# Mutating a nanobody against a bacterial DUF5615 protein

The target is a bacterial DUF5615 domain-containing protein.

Target sequence: MAPRLLFDENLAARLVGLLQAGYPGSVHVRDAIGPAATDEQIWEYARASALVIVSKDEDVQRFSVWRGFPPKVIWIQLGNCSTDDVARLLRDTQTLIADFVVHPDAAFLPLRARGA

Starting nanobody, numbered sequentially rather than by an antibody scheme: QVQLVESGGGVVQPGRSLRLSCAASGSTSSILTMGWYRQAPGKQRELVASINRDSSVTNYADSVKGRFTISRDNSKNTMYLQMNSLKPEDTAVYYCYAHELPAVIRGTMIVEDYWGQGTQVTVSS

Every structure and every change in binding described here is a computed prediction, not a measurement.

## Round 1: T33Y/V104H

The first mutations put rings into the binder's CDR1 and CDR3. What T33 and V104 had touched was unknown, because the starting design had no reliable docked position.

The double mutant was a poorer predicted binder and was dropped. Its placement was also uncertain, so no contacts could explain the decline.

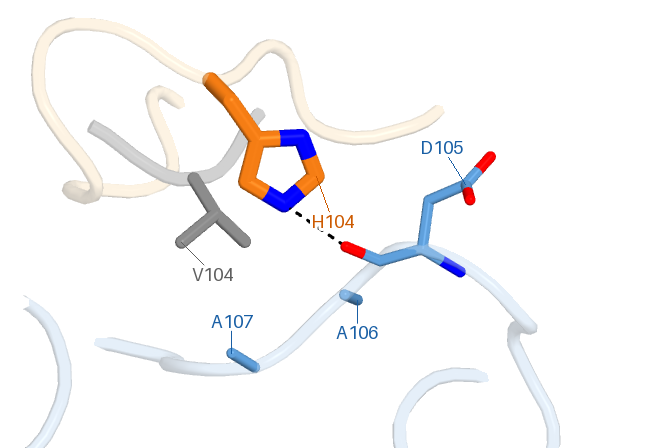
V104H near target D105, A106 and A107, with the old binder laid onto the new pose; in the close-ups, old side chains are gray, new ones orange and target residues blue. In every panel, a dashed line is a polar contact in that particular model; the description keeps to bonds found in a majority of the models.

## Round 2: T33L

Binder T33, its partners still unknown, was changed alone to the larger, nonpolar leucine.

Predicted binding stayed about the same, and the starting design remained the running best. The model still could not place the nanobody with confidence, so this said little about what the position needed.

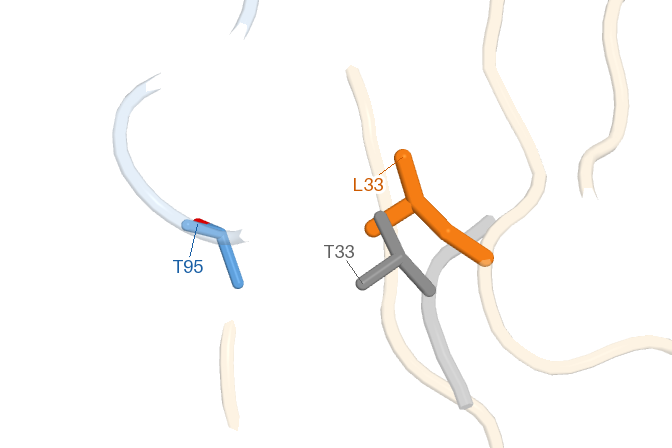
T33L beside target T95.

## Round 3: N52S/D113E

This pair shortened a polar side chain in CDR2 and lengthened an acidic one in CDR3. Neither original residue had contacts that could be trusted.

The result was a better predicted binder and became the running best. Binder E113 formed a salt bridge with target R114, while S52 had no consistent partner. The charge pair may have helped settle the nanobody, though neither mutation was tested alone.

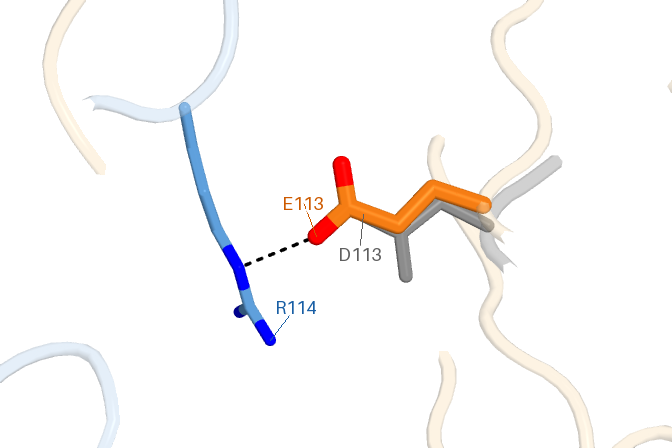
D113E with target R114.

## Round 4: S30N

Binder S30, in CDR1, had no steady contact with the target. It became asparagine.

This single mutation was expected to help a great deal, and it was carried forward. N30 made no steady contact either, but the interface shifted. Binder L32 now packed against target D99, and binder T33 packed against and hydrogen-bonded to target T95. Binder R45, V104 and W115 lost their packing on target G115, H103 and R114, respectively. The effect was probably indirect, perhaps a change in CDR1's shape that seated it on the target helix bearing T95 and D99.

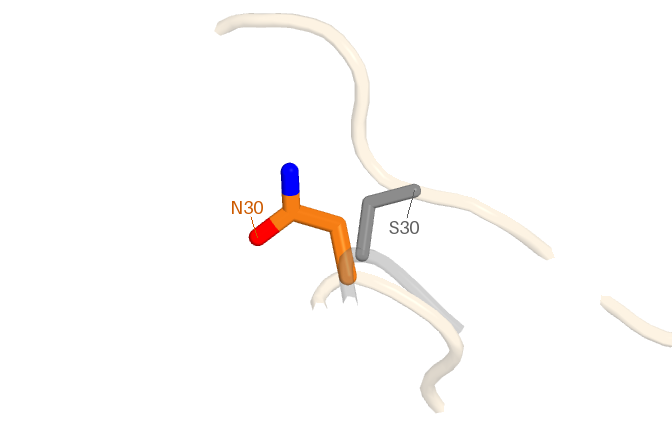
S30N, with the old binder laid onto the new pose and no target residue close enough to draw.

## Round 5: H99W/M109N

Both mutations fell in CDR3. Binder H99 had rested on target L96. Binder M109 had packed among target F100, H103, A106 and L109, with a backbone hydrogen bond to target F108.

Together they made a poorer predicted binder, which was discarded. W99 reached target T93, L96, L111 and R114, but N109 retained contact only with target F108. Binder G107 lost its backbone bonds to target A107 and F108, and binder N59 left target Q94. A short, polar asparagine probably suited that largely hydrophobic patch badly, although the bulky tryptophan may also have displaced the loop.

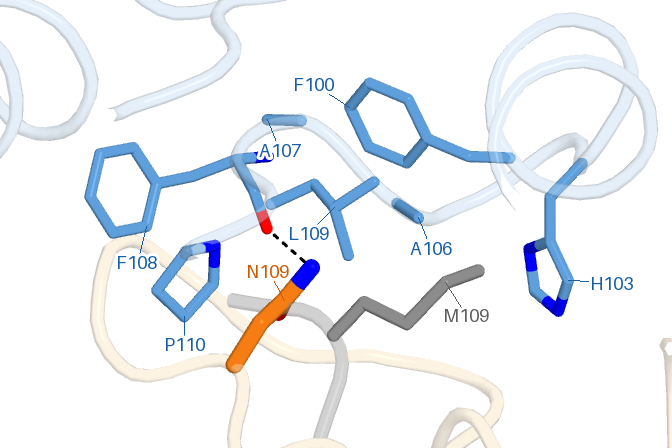
M109N among target F100, H103, A106, A107, F108, L109 and P110.

## Round 6: L32P/L101Y

Two binder leucines were replaced: L32 in CDR1, which lay against target D99, and L101 in CDR3, which lay against target H103.

The pair was expected to hurt, and the running best stood. Y101 packed on target L96 and D99 and hydrogen-bonded to D99, which P32 only grazed. Binder T33 gained a hydrogen bond to D99 but lost its backbone bond to that residue, its bond to target T95 and its packing on L96. Proline restricts the backbone and may have pulled its neighbor out of position, or the tyrosine may have crowded it.

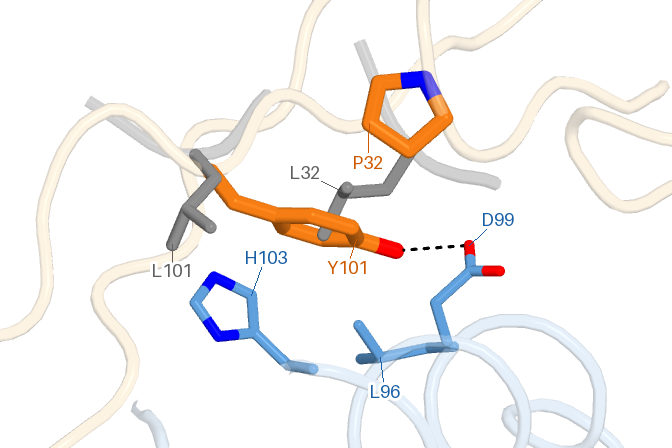
L101Y and L32P with target L96, D99 and H103.

## Round 7: I51L/M109L

These were conservative hydrophobic swaps. Binder I51, in CDR2, had only brushed target T95, while binder M109 sat in the patch around target F100.

The variant came out a poorer predicted binder and was set aside. Both leucines kept the contacts of the residues they replaced, so the contacts did not explain it. Branched leucine may fit the patch less comfortably than flexible methionine, or I51L may have disturbed the nanobody's own packing.

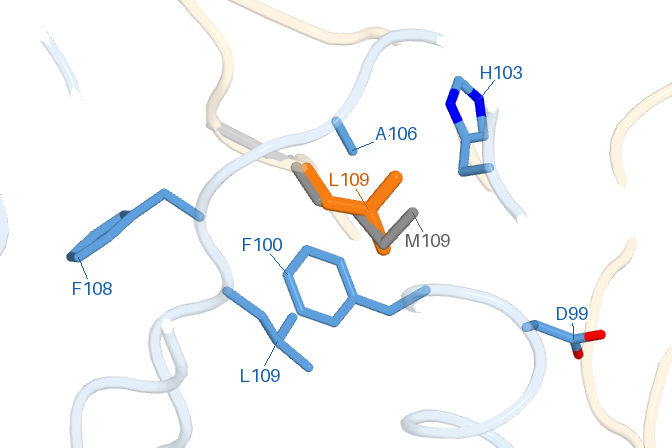
M109L among target D99, F100, H103, A106, F108 and L109.

## Round 8: Y97R

Binder Y97, at the base of CDR3, had made only glancing contact with target D92. Arginine put a positive charge in its place.

There was no real change in predicted binding, and tyrosine stayed. R97 formed no lasting contact with the target. An acidic residue nearby did not guarantee a salt bridge, presumably because the geometry was unsuitable.

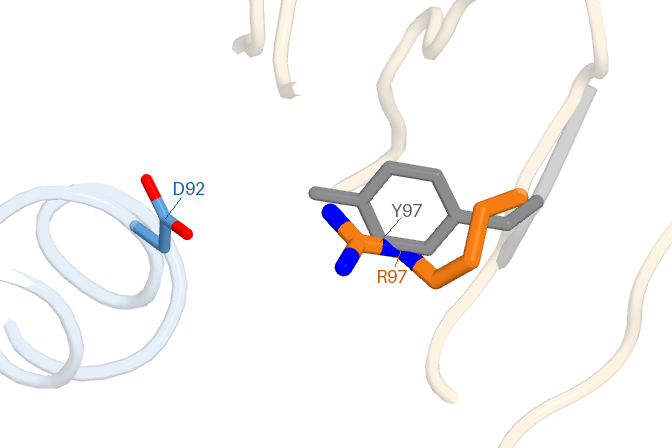
Y97R near target D92.

## Round 9: Y97Q/E113Q

Glutamine replaced both binder Y97, at the fringe of target D92, and binder E113, which in the running best packed against target R114 without the earlier salt bridge.

Predicted binding was essentially level, so neither mutation was kept. Q97 had no steady partner, and Q113 just skimmed target R114 and A116. Neither the tyrosine ring nor the glutamate's charge seemed to have been contributing much in this pose.

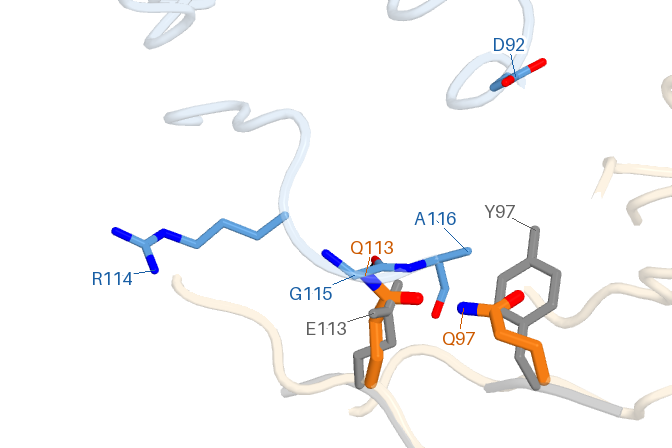
E113Q and Y97Q with target D92, R114, G115 and A116.

## Round 10: S52N/G107R

Binder S52, lightly touching target T95, A98 and D99, reverted to asparagine. Binder G107, whose backbone hydrogen-bonded to target A107 and F108, became arginine.

This was a far poorer predicted binder and went no further. R107 kept the backbone bonds, packed on target G68 and A107, and hydrogen-bonded to the backbone of target V65. Binder Y97 and V104 also gained contacts. However, N52 had no steady partner, and binder T33 lost its hold on target T95 and L96. The new contacts may have come at the price of a more valuable grip on the helix.

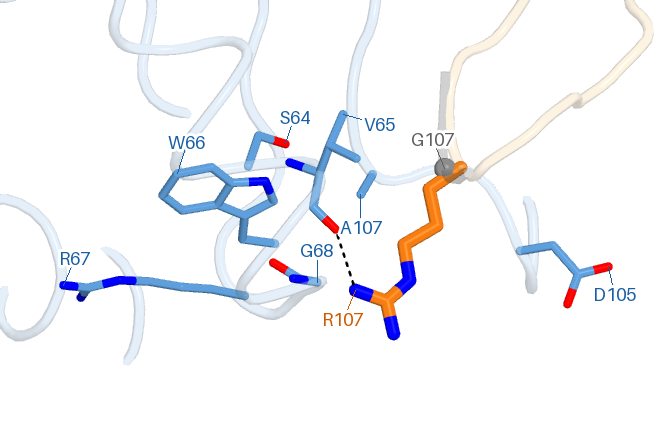
G107R with target S64, V65, W66, R67, G68, D105 and A107.

## Round 11: P102A/E113D

In CDR3, binder P102 had no regular target contact, and binder E113 packed on target R114. The proline became alanine, and the glutamate returned to the original aspartate.

These mutations were expected to help, and the variant took over as the running best. D113 both packed and formed a salt bridge with R114. A102 remained without a steady partner, but binder T33 gained hydrogen bonds to target D99 and to the backbones of target T95 and L96. The shorter acid may have met the arginine better, or removing proline may have let CDR3 relax; the round could not separate the two.

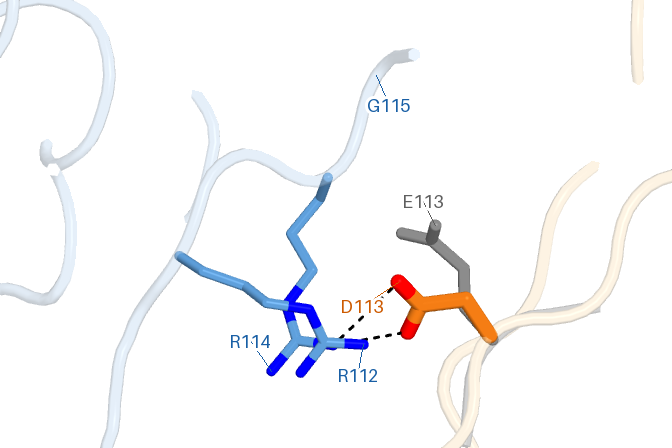
E113D with target R112, R114 and G115.

## Round 12: S52N/E100Y

Asparagine again replaced binder S52, which was brushing target T95 and D99. Tyrosine replaced binder E100, a CDR3 residue with no steady target contact.

The design was neither a better nor a poorer predicted binder to any real degree, and it was not adopted. N52 packed on T95 and D99 and hydrogen-bonded to D99, while Y100 found no partner. Those gains may have been offset as binder T33 left target L96 and binder L101 left target H103. That asparagine was tolerated here suggested G107R was the larger problem in round 10, though the backgrounds differed.

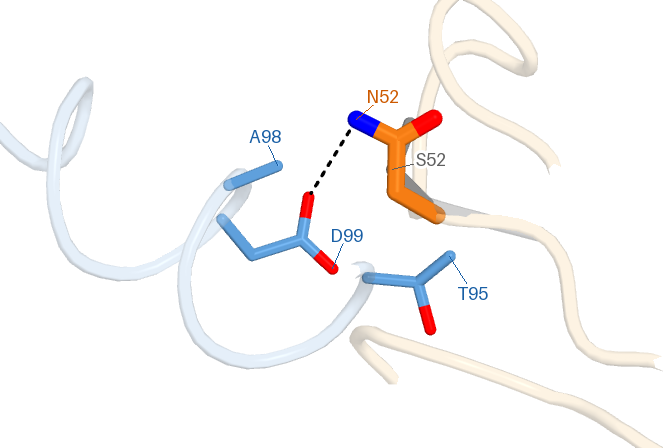
S52N with target T95, A98 and D99.

## Round 13: V57Y

Binder V57, in CDR2, had packed against target T95 and A98. Tyrosine was a much larger replacement.

Predicted binding hardly moved, and valine was retained. Y57 kept A98 and reached target M1 and A2, but gave up T95. Binder T33 also lost the hydrogen bonds gained in round 11. The ring appeared to trade contact with the helix for contact with the target's N terminus.

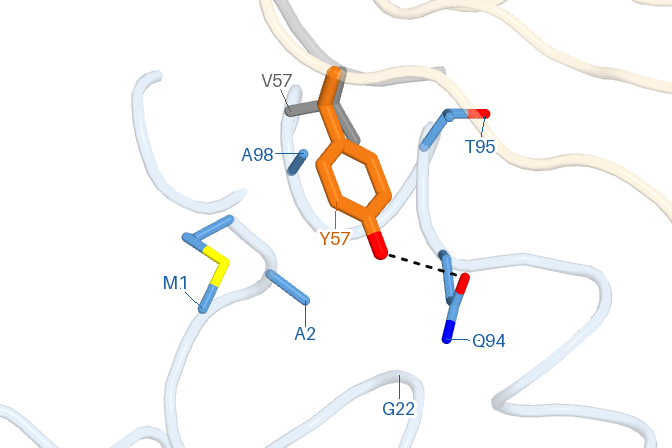
V57Y with target M1, A2, G22, Q94, T95 and A98.

## Round 14: G107A

Binder G107, held by its backbone to target A107 and F108, received a methyl group.

This was expected neither to help nor to hurt, and glycine stayed. The alanine made the same backbone bonds and nothing new, suggesting that the pairing did not need glycine's flexibility.

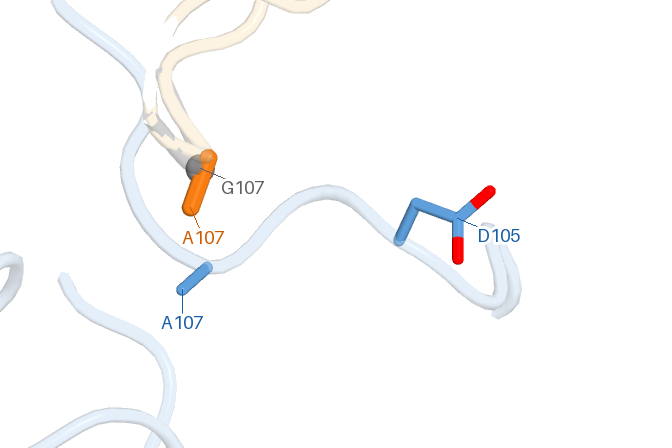
G107A near target D105 and A107.

## Round 15: T33N/S52Y

Binder T33 had packed on target T95 and L96 and hydrogen-bonded to both, as well as to target D99. Binder S52 had lightly touched T95 and D99. They became asparagine and tyrosine.

The outcome was a much poorer predicted binder, leaving the running best in place. N33 kept only the packing on T95. Y52 packed on and hydrogen-bonded to D99, but binder S50 lost T95 and binder R53 lost its backbone bond to D99. Threonine's compact pairing of hydroxyl and methyl probably suited the helix better than an amide, though the tyrosine could also have wedged the surfaces apart.

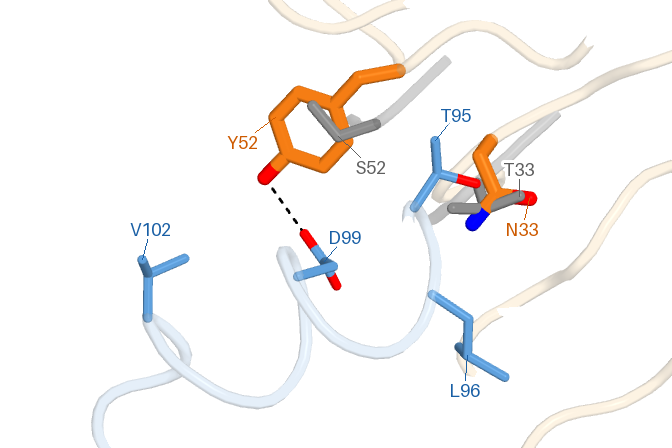
T33N and S52Y with target T95, L96, D99 and V102.

## Round 16: T58S/G107M

Binder T58, in CDR2 and barely in reach of target T95, became serine. Binder G107, backbone-paired with target A107 and F108, became methionine.

Predicted binding was about unchanged, and the mutations were not kept. S58 still grazed T95. M107 preserved the pairing and packed on target V65, G68, F69 and A107, while binder V104 gained target A106. A long side chain apparently fit here without paying off, so arginine's trouble may have been its charge or its particular contacts rather than its size.

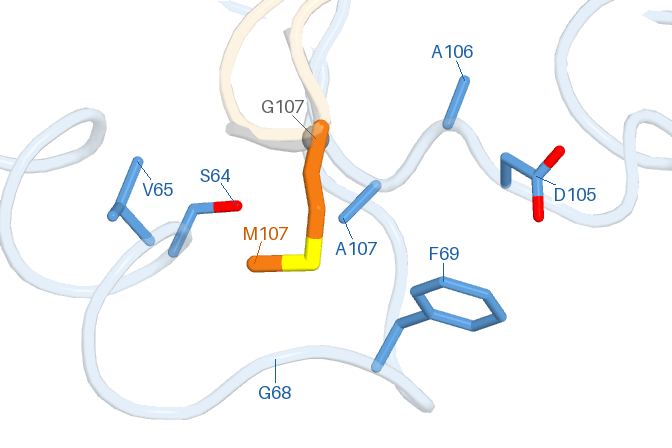
G107M with target S64, V65, G68, F69, D105, A106 and A107.

## What the predictions favor

The best design came from round 11 and carried S30N/N52S/P102A, with D113 restored. It was a far better predicted binder than the start, with a confidently modelled interface, although none of its three mutated residues touched the target steadily.

Final sequence: QVQLVESGGGVVQPGRSLRLSCAASGSTSNILTMGWYRQAPGKQRELVASISRDSSVTNYADSVKGRFTISRDNSKNTMYLQMNSLKPEDTAVYYCYAHELAAVIRGTMIVEDYWGQGTQVTVSS

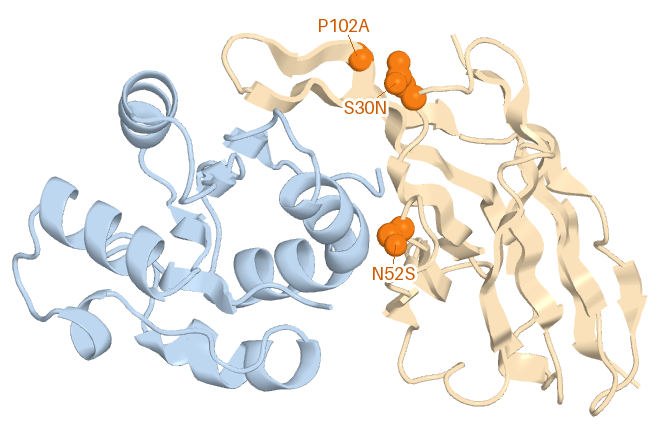
The final complex, with the target in pale blue, the binder in pale orange and side chains that differ from the start as orange spheres.

On the target helix around T95, L96 and D99, the predictions favor compact side chains that can hydrogen-bond. Binder T33 was central, supported by S50 and the backbone of R53, with packing from L32, V57 and H99. Asparagine at binder position 30 seemed to help indirectly.

At the target's F108 strand, they favor backbone pairing through binder positions 107 and 109. Position 107 tolerated glycine, alanine or methionine, while 109 did best with methionine against target F100, H103, A106 and L109. At target R114, they favor aspartate at binder position 113, with weaker evidence that the charge itself matters.

The mutations to be wary of are L32P, T33N, I51L, S52Y, H99W, L101Y, G107R, M109N and M109L, though each was tested only in a pair. Above all, the predictions argue against buying new contacts at the expense of the grip on the helix.